User: The target is a putative restriction endonuclease domain-containing protein from Actinomycetes.

Target sequence: MFVTPQASFHMRALSLLESGLRRTLPGDLRVRREMSVVLGRAQRPEPDLIVIRASAEQDPGQTFYRAEDVLLVAEVVSPESRDRDRKRKPLLYAEAGIPHFWLVENDSGHPVVNAYKFDEVTRSYVIIGVHQEILKTSVPFTVDIDLTEIDLL

Starting minibinder: MDDFDDYDDYLAYAIELGFTEEELEEILREDAEIYREAGFSPEDARERAMENLIIRVEALARRRRQ

Predicted complex (target, then binder):
Amino acid sequence: MFVTPQASFHMRALSLLESGLRRTLPGDLRVRREMSVVLGRAQRPEPDLIVIRASAEQDPGQTFYRAEDVLLVAEVVSPESRDRDRKRKPLLYAEAGIPHFWLVENDSGHPVVNAYKFDEVTRSYVIIGVHQEILKTSVPFTVDIDLTEIDLL
Amino acid sequence: MDDFDDYDDYLAYAIELGFTEEELEEILREDAEIYREAGFSPEDARERAMENLIIRVEALARRRRQ
């Protein structure tokens, strides 16, 4: 068994996003990290971060969530997985109909959040925003994160 | 060289799937503007818009194979 080490940027970006999302998240939503999501036949990715409906939390021992309960998937790109994160994963999540996808890139230690929304007409993701320094939006829900705070972590 | 040929192949494939040239140009222009507003150079913004378009075309193609 081989485990690929995680870069400091990856862990700090996820920590920043998790705490930042939780601060403004509506009460019926929850943030989770590295939990399995069942998308369909034999497709059980572990996204870096997800936002789920609170009603999907039914059993403390559960080891997965279903795609229909996921509102957002966020992936932090690493050099080793760049092609997978930019191409294969968005296709996978769009096939499952997940409404929002964020691709978080590392620009010299600073997060760049590429926000995509599922488009029902083409059944694919459309870029709707690119956020640097401040991630402030009302879509998919209220978000207000100072991305420069990654420097304090 | 190879990246350029890949672009043309994907654009031709998008047309086979039902996109018009006008629709493709509009998609590319709109997406590139989002990147330019975020500070990307025109060249980088266009490349990002093309990458997004390719993924959308692949999504449509996968759905039609079902």
């Amino acid at each position: 068994m081989f485990v690929t080490p995680q870069a400091s940027f990856h862990m700090r970006a996820l920590s920043l996003l998790e705490s930042g999302l939780r601060r403004t998240l509506p009460g019926d939503l929850r943030v989770r990290r590295e939990m399995s999501v069942v998308l369909g036949r034999a497709q059980r990715p572990e996204p870096d971060l997800i936002v789920i409906r609170a009603s999907a939390e039914q059993d403390p021992g559960q080891t997965f969530y279903r795609a229909e309960d996921v509102l957002l998937v966020a992936e932090v790109v690493s050099p080793e997985s760049r092609d997978r994160d930019r191409k294969r994963k968005p296709l996978l999540y769009a096939e499952a109909g997940i409404p929002h996808f964020w691709l978080v890139e590392n620009d010299s230690g600073h997060p760049v959040v590429n926000a995509y929304k599922f488009d029902e007409v083409t059944r694919s993701y459309v870029i709707i925003g690119v956020h640097q320094e401040i991630l402030k939006t009302s879509v998919p829900f209220t978000v207000d994160i100072d991305l420069t705070e990654i420097d304090l972590l | 060289m190879d990246d350029f040929d890949d672009y043309d192949d994907y654009l031709a494939y998008a047309i086979e799937l039902g996109f018009t040239e006008e629709e493709l140009e509009e998609i590319l222009r709109e997406d590139a503007e989002i990147y330019r507003e975020a500070g990307f150079s025109p060249e980088d913004a266009r490349e990002r818009a093309m990458e997004n378009l390719i993924i959308r075309v692949e999504a449509l193609a996968r759905r039609r194979r079902q």

All structures and outcomes here come from prediction, not measurement, and real binding may differ.

The first round makes E58I and R63L in the binder's third helix. E58 lies against target L91, while R63 touches target R123 and hydrogen-bonds to the T122 backbone. What happens?

Advisor: The pair is predicted to boost binding and becomes the working design. I58 keeps L91, and L63 keeps R123 without the hydrogen bond. A greasier partner for L91 and less repulsion from R123 may both help.

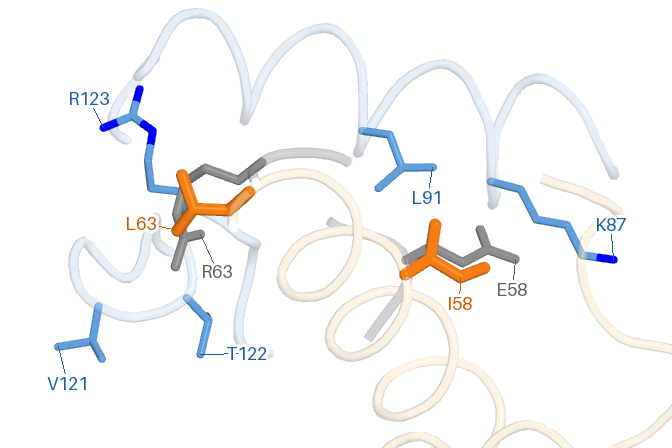
E58I and R63L near L91 and R123, with old side chains gray, new ones orange and target residues blue. These views use one predicted model apiece and draw its polar contacts as dashes; the text counts only contacts that most of the models share.

User: Next are I34Y and I55D. I34, in helix two, rests on target strand residues I127 to G129, and I55 on the target's helical K87 and L91.

Advisor: Predicted affinity decreases sharply. Y34 also reaches V130, and D55 forms a salt bridge with R86, but binder positions 55 and 58 both lose L91. That patch probably needs hydrophobic cover.

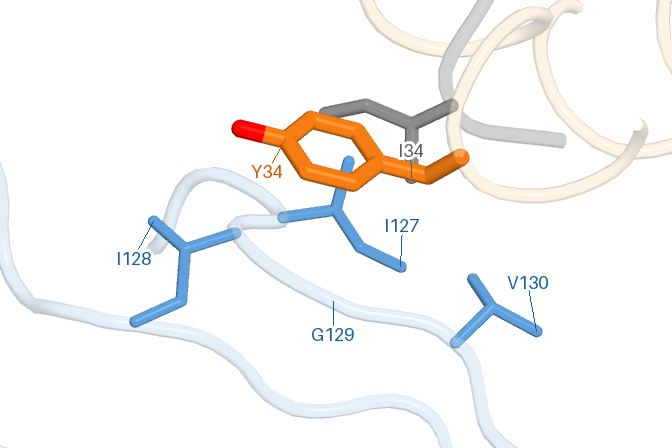
I34Y beside target I127 to V130.

User: What about F40H, E51D, R56M and A59R? F40 grazes target V130 and Q132, E51 pairs with R86, R56 with D119, and A59 touches S124.

Advisor: They underperform badly in silico. D51 keeps R86, M56 loses D119, and R59 extends to A94, E95 and R123. Crowding at 59 is possible, but no substitution is isolated.

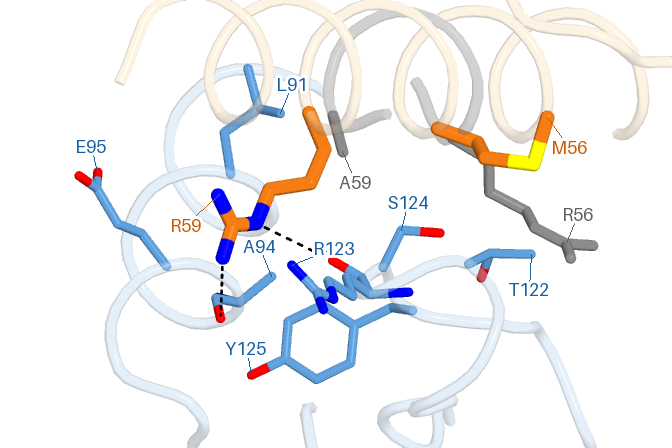
R56M and A59R near target E95 and S124.

User: And M1R, A38V, L60D and L63K? M1 has no steady partner, A38 contacts target V130 and Q132, L60 brushes T122, and L63 touches R123.

Advisor: These are predicted to diminish binding. V38 loses the backbone hydrogen bond to Q132, and K63 trades R123 for the V121 backbone. Either loss could matter.

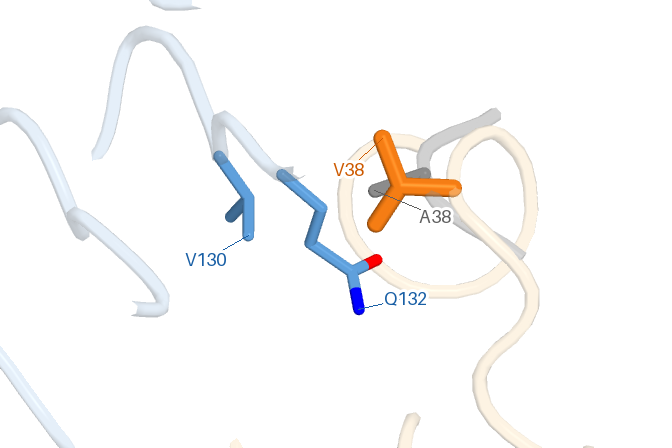
A38V beside target V130 and Q132.

User: Now R48E, E51Y and R56Y, in helix three. The old residues form salt bridges with target E105, R86 and D119, respectively.

Advisor: The set is predicted to be severely damaging, and the binder cannot be placed reliably. Removing so much charge pairing at once may be responsible.

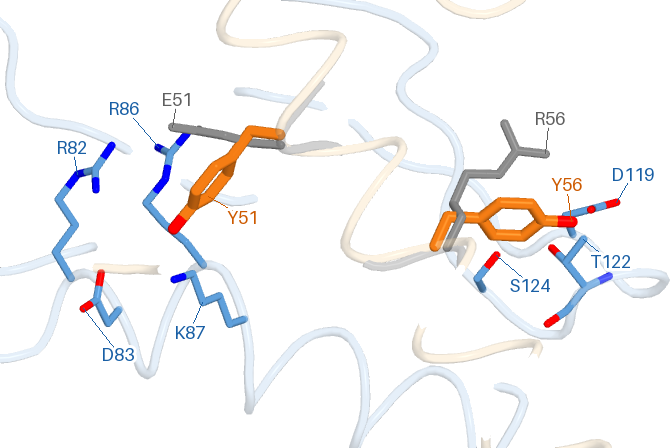
E51Y and R56Y, overlaid on the earlier pose, near target R86 and D119.

User: How do E51D, I58V, A59L and L63F fare? The original residues meet target R86, L91, S124 and R123, in that order.

Advisor: Predicted affinity falls steeply. Those contacts all persist, and L59 adds L91, A94 and E95, so lost partners explain little. A larger residue at 59 may wedge the helix out of position.

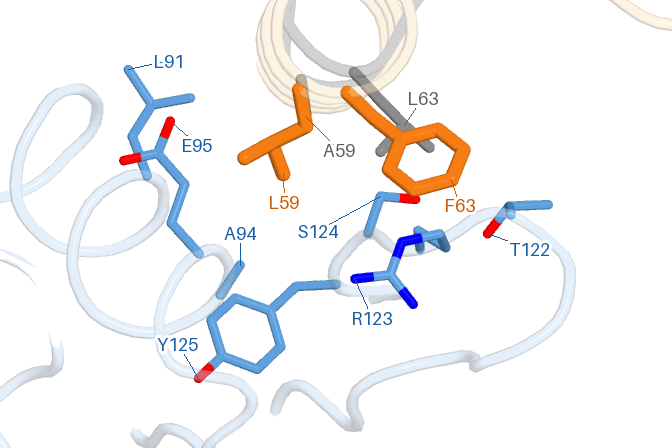
A59L and L63F near target L91, S124 and R123.

User: Then E51D, I55V and R56H? E51 pairs with target R86, I55 covers K87 and L91, and R56 reaches D119, S124 and V126.

Advisor: This variant strongly underperforms in silico. D51 switches to K87, V55 keeps its partners, and H56 hydrogen-bonds to S124, which binder A59 loses. The helix may be seated differently.

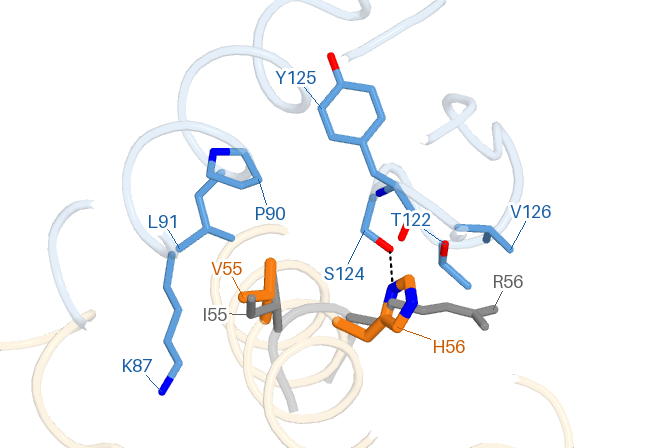
I55V and R56H near target L91 and S124.

User: Consider R48Y, R56N and L63R. R48 pairs with target E105, R56 with D119, and L63 leans on R123.

Advisor: Together they are predicted to diminish binding greatly. Both salt bridges vanish, binder I58 leaves L91, and R63 brings positive charge back beside R123. New contacts elsewhere apparently cannot compensate.

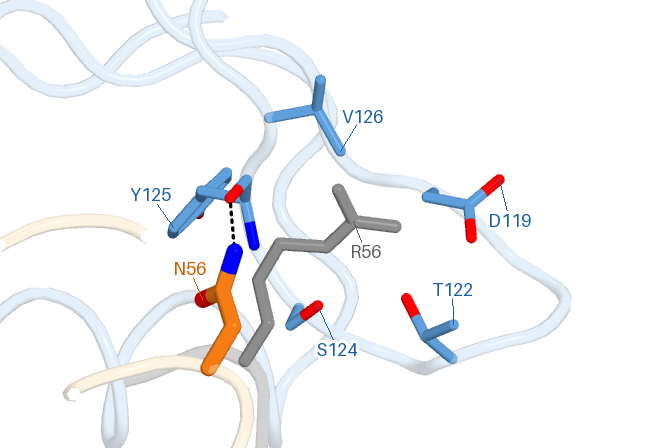
R56N near target D119, S124 and Y125.

User: What of D31K, A38S and R56V? In helix two, D31 touches target I127 and A38 meets V130 and Q132, while R56 pairs with D119.

Advisor: Predicted affinity drops drastically. No dependable binding arrangement emerges, so contacts cannot identify the cause.

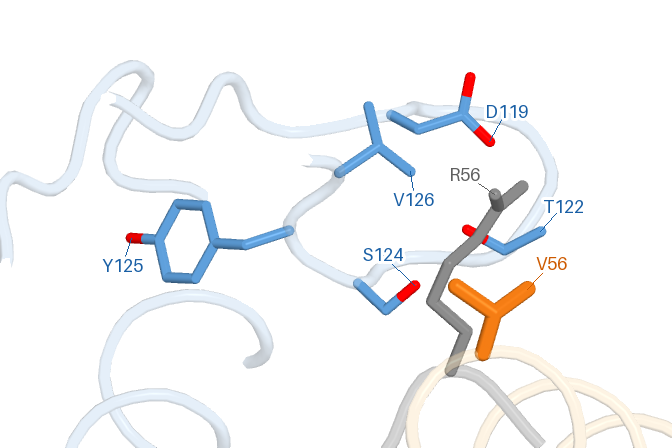
R56V near target D119 and S124.

User: Next come I34V, Y35F and E51Q. I34 spans target I127 to G129, Y35 covers I127 and V130, and E51 pairs with R86.

Advisor: They are predicted to be highly damaging. V34 loses I128 and Q51 has no steady partner. F35 keeps its packing but lacks the hydroxyl that bonds to target Y116 in some models, a possible cost.

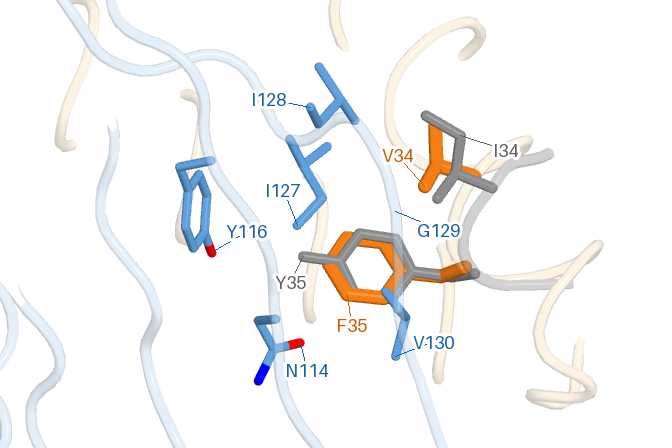
I34V and Y35F near target Y116, I127 and V130.

User: Suppose I34V comes with F40Y, E51R and L60I. I34 and E51 start as before, F40 skims target V130 and Q132, and L60 skims T122.

Advisor: This is predicted to be tolerated, with no real gain, so the working design stays. I60 settles against T122, and R51 faces the like-charged R86. The salt bridge at 51 thus looks dispensable here, raising suspicion of Y35F in the previous round.

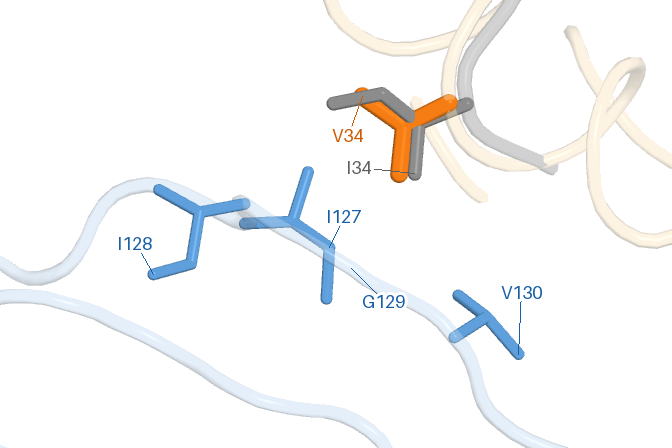
I34V beside target I127 to V130.

User: And I34V with only R56L? I34 sits on the same strand, and R56 contacts target D119, S124 and V126.

Advisor: Predicted affinity is essentially unchanged, and neither is kept. L56 gives up D119 and rests on T122, as does binder L60. That packing may offset the missing salt bridge.

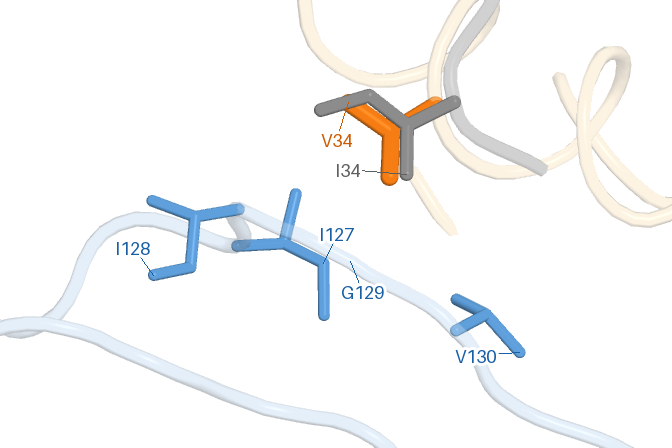
I34V against target I127 and G129.

User: Now F19W, I34V, A38G and N52D. F19 has no steady partner, I34 covers target I127 to G129, A38 meets V130 and Q132, and N52 hydrogen-bonds to Y116.

Advisor: This set outperforms the working design in silico and replaces it. D52 keeps Y116 and adds a salt bridge with R86. G38 retains Q132, binder F40 settles on V112 and V130, and Y35 bonds to Y116. The added charge pair and a closer fit of helix two may share the credit.

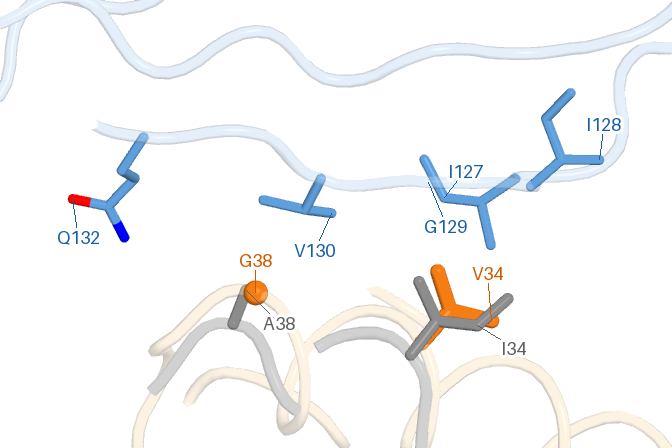
I34V and A38G along target I127 to Q132.

User: What follows from Y35A, G38S and R62V? Y35 engages target Y116, I127 and V130, G38 bonds to Q132, and R62 grazes L91.

Advisor: A large loss of binding is predicted, and the binder's position becomes uncertain. Removing the tyrosine ring is a plausible cause, though serine at 38 also accompanied an earlier unreliable placement.

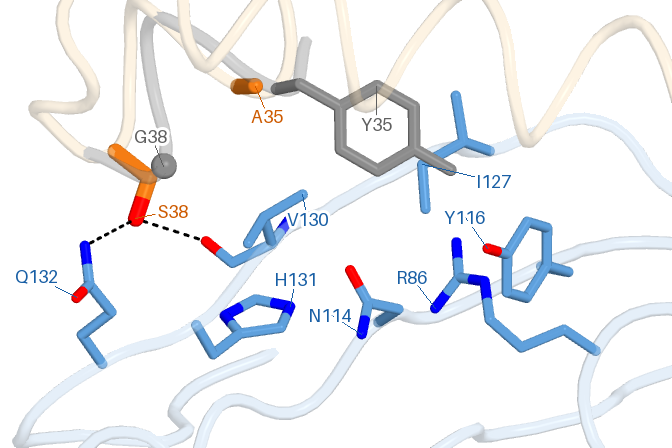
Y35A and G38S near target Y116, V130 and Q132.

User: How about Y7F, M50Q and I55V? Y7 and M50 make no lasting target contact, and I55 lies on K87 and L91.

Advisor: The combination is predicted to be advantageous and is carried forward. V55 keeps both partners, while F7 and Q50 make no steady contact. Binder R56 regains D119, lost when the working design last changed, and hydrogen-bonds to S124. The helix may sit better, though I55V also appeared in a losing set.

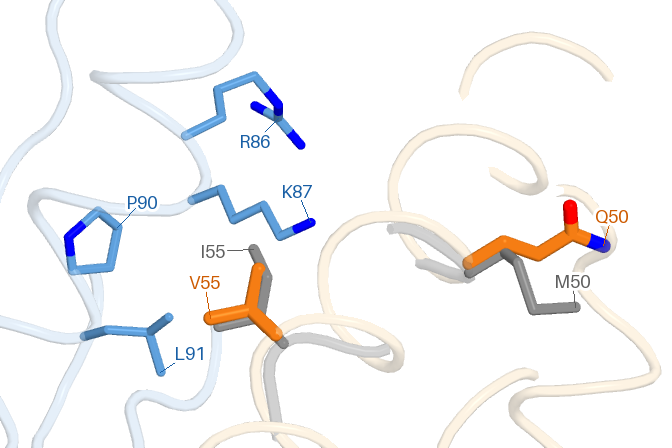
M50Q and I55V, with target K87 and L91.

User: Then G39N and A59H? G39, in a loop, brushes target Q132, and A59 touches S124.

Advisor: Predicted affinity decreases markedly. N39 still only brushes Q132, whereas H59 spreads onto L91, E95 and R123, and binder R56 loses D119. Bulk at 59 again seems disruptive.

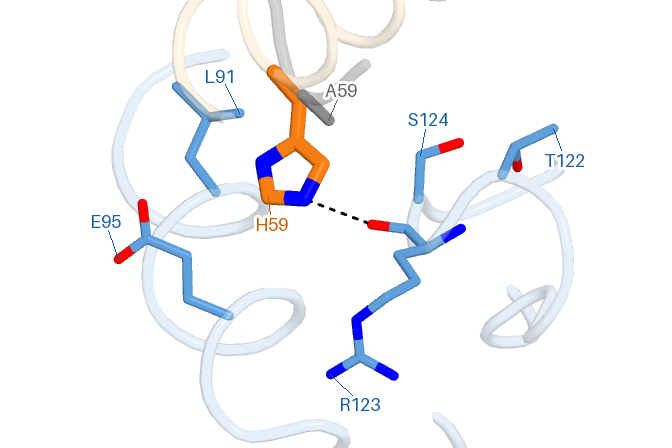
A59H among target L91, E95, R123 and S124.

User: Take Y35E, V55T, A59V and L63G. Y35 contacts target Y116, I127 and V130, V55 covers K87 and L91, A59 meets S124, and L63 meets R123.

Advisor: The variant underperforms heavily in silico. E35 makes only glancing contact, T55 shifts to R86 and P90, V59 adds L91 and A94, and G63 loses R123. Weaker hydrophobic packing at several sites is a likely reason.

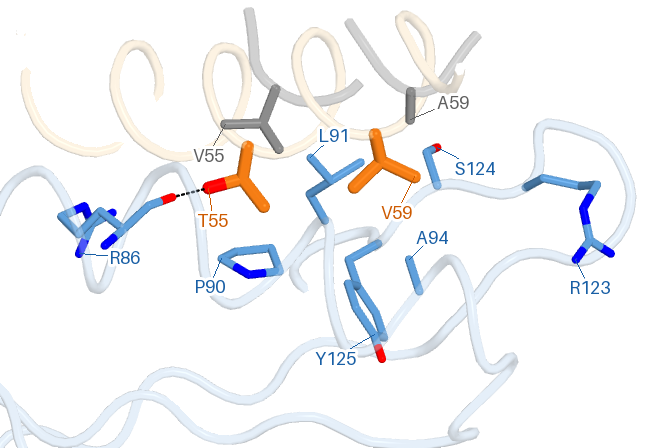
V55T and A59V near target P90, L91 and S124.

User: What about V34L and A59R? V34 rests on target I127 to G129, and A59 on S124.

Advisor: They are predicted to diminish binding substantially. L34 loses G129, and R59 gains a salt bridge with E95 but sits near positive R123, while binder R56 loses D119. Both sites may be too tight for larger residues.

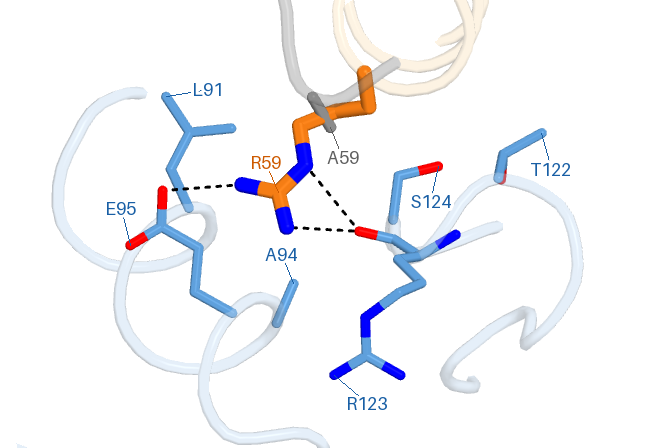
A59R near target E95, R123 and S124.

User: And D31M with F40L? D31 touches target I127, and F40 lies on V112 and V130.

Advisor: Predicted affinity decreases. M31 keeps I127, but L40 loses V112 and only skims V130, and binder R56 and A59 both leave S124. The aromatic ring may fill this spot better.

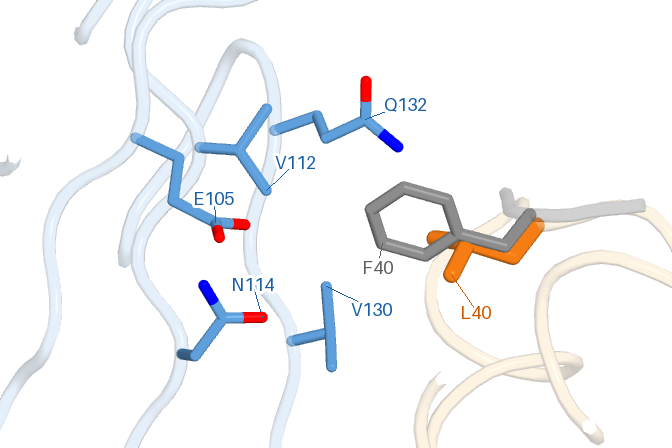
F40L near target V112 and V130.

User: Which design is best overall, and what does this target want?

Advisor: The best carries Y7F, F19W, I34V, A38G, M50Q, N52D, I55V, E58I and R63L. It far outperforms the start in silico, with a confidently modelled interface.

Final sequence: MDDFDDFDDYLAYAIELGWTEEELEEILREDAEVYREGGFSPEDARERAQEDLIVRVIALARLRRQ

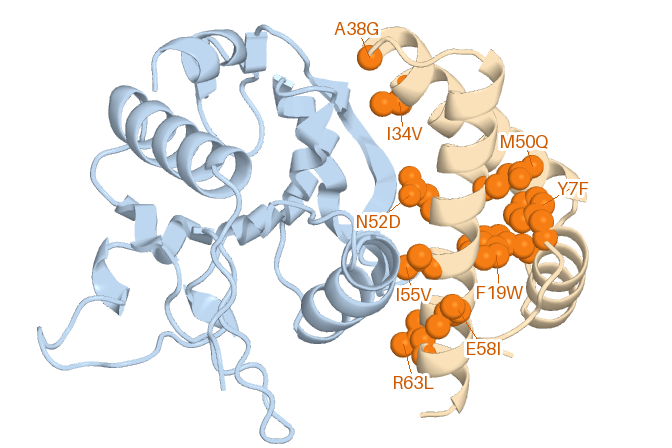
The final complex, with the target pale blue, the binder pale orange and changed side chains as orange spheres.

The predictions favor a close fit along the target's I127 to Q132 stretch: valine or isoleucine at binder 34, tyrosine at 35 reaching Y116, glycine or alanine at 38, and an aromatic ring at 40. In helix three, they favor hydrophobic residues at 55 and 58 over L91, alanine at 59 against S124, and leucine at 63 beside R123.

Around that packing, the favored charges are binder D52 and E51 facing target R86, R48 facing E105, and R56 facing D119, although some replacements at 51 and 56 are tolerated.

The predictions argue against enlarging 59, replacing Y35, making 55 polar or removing several salt bridges together. Every such variant fares much worse, though always with other substitutions present, so each individual effect remains an inference.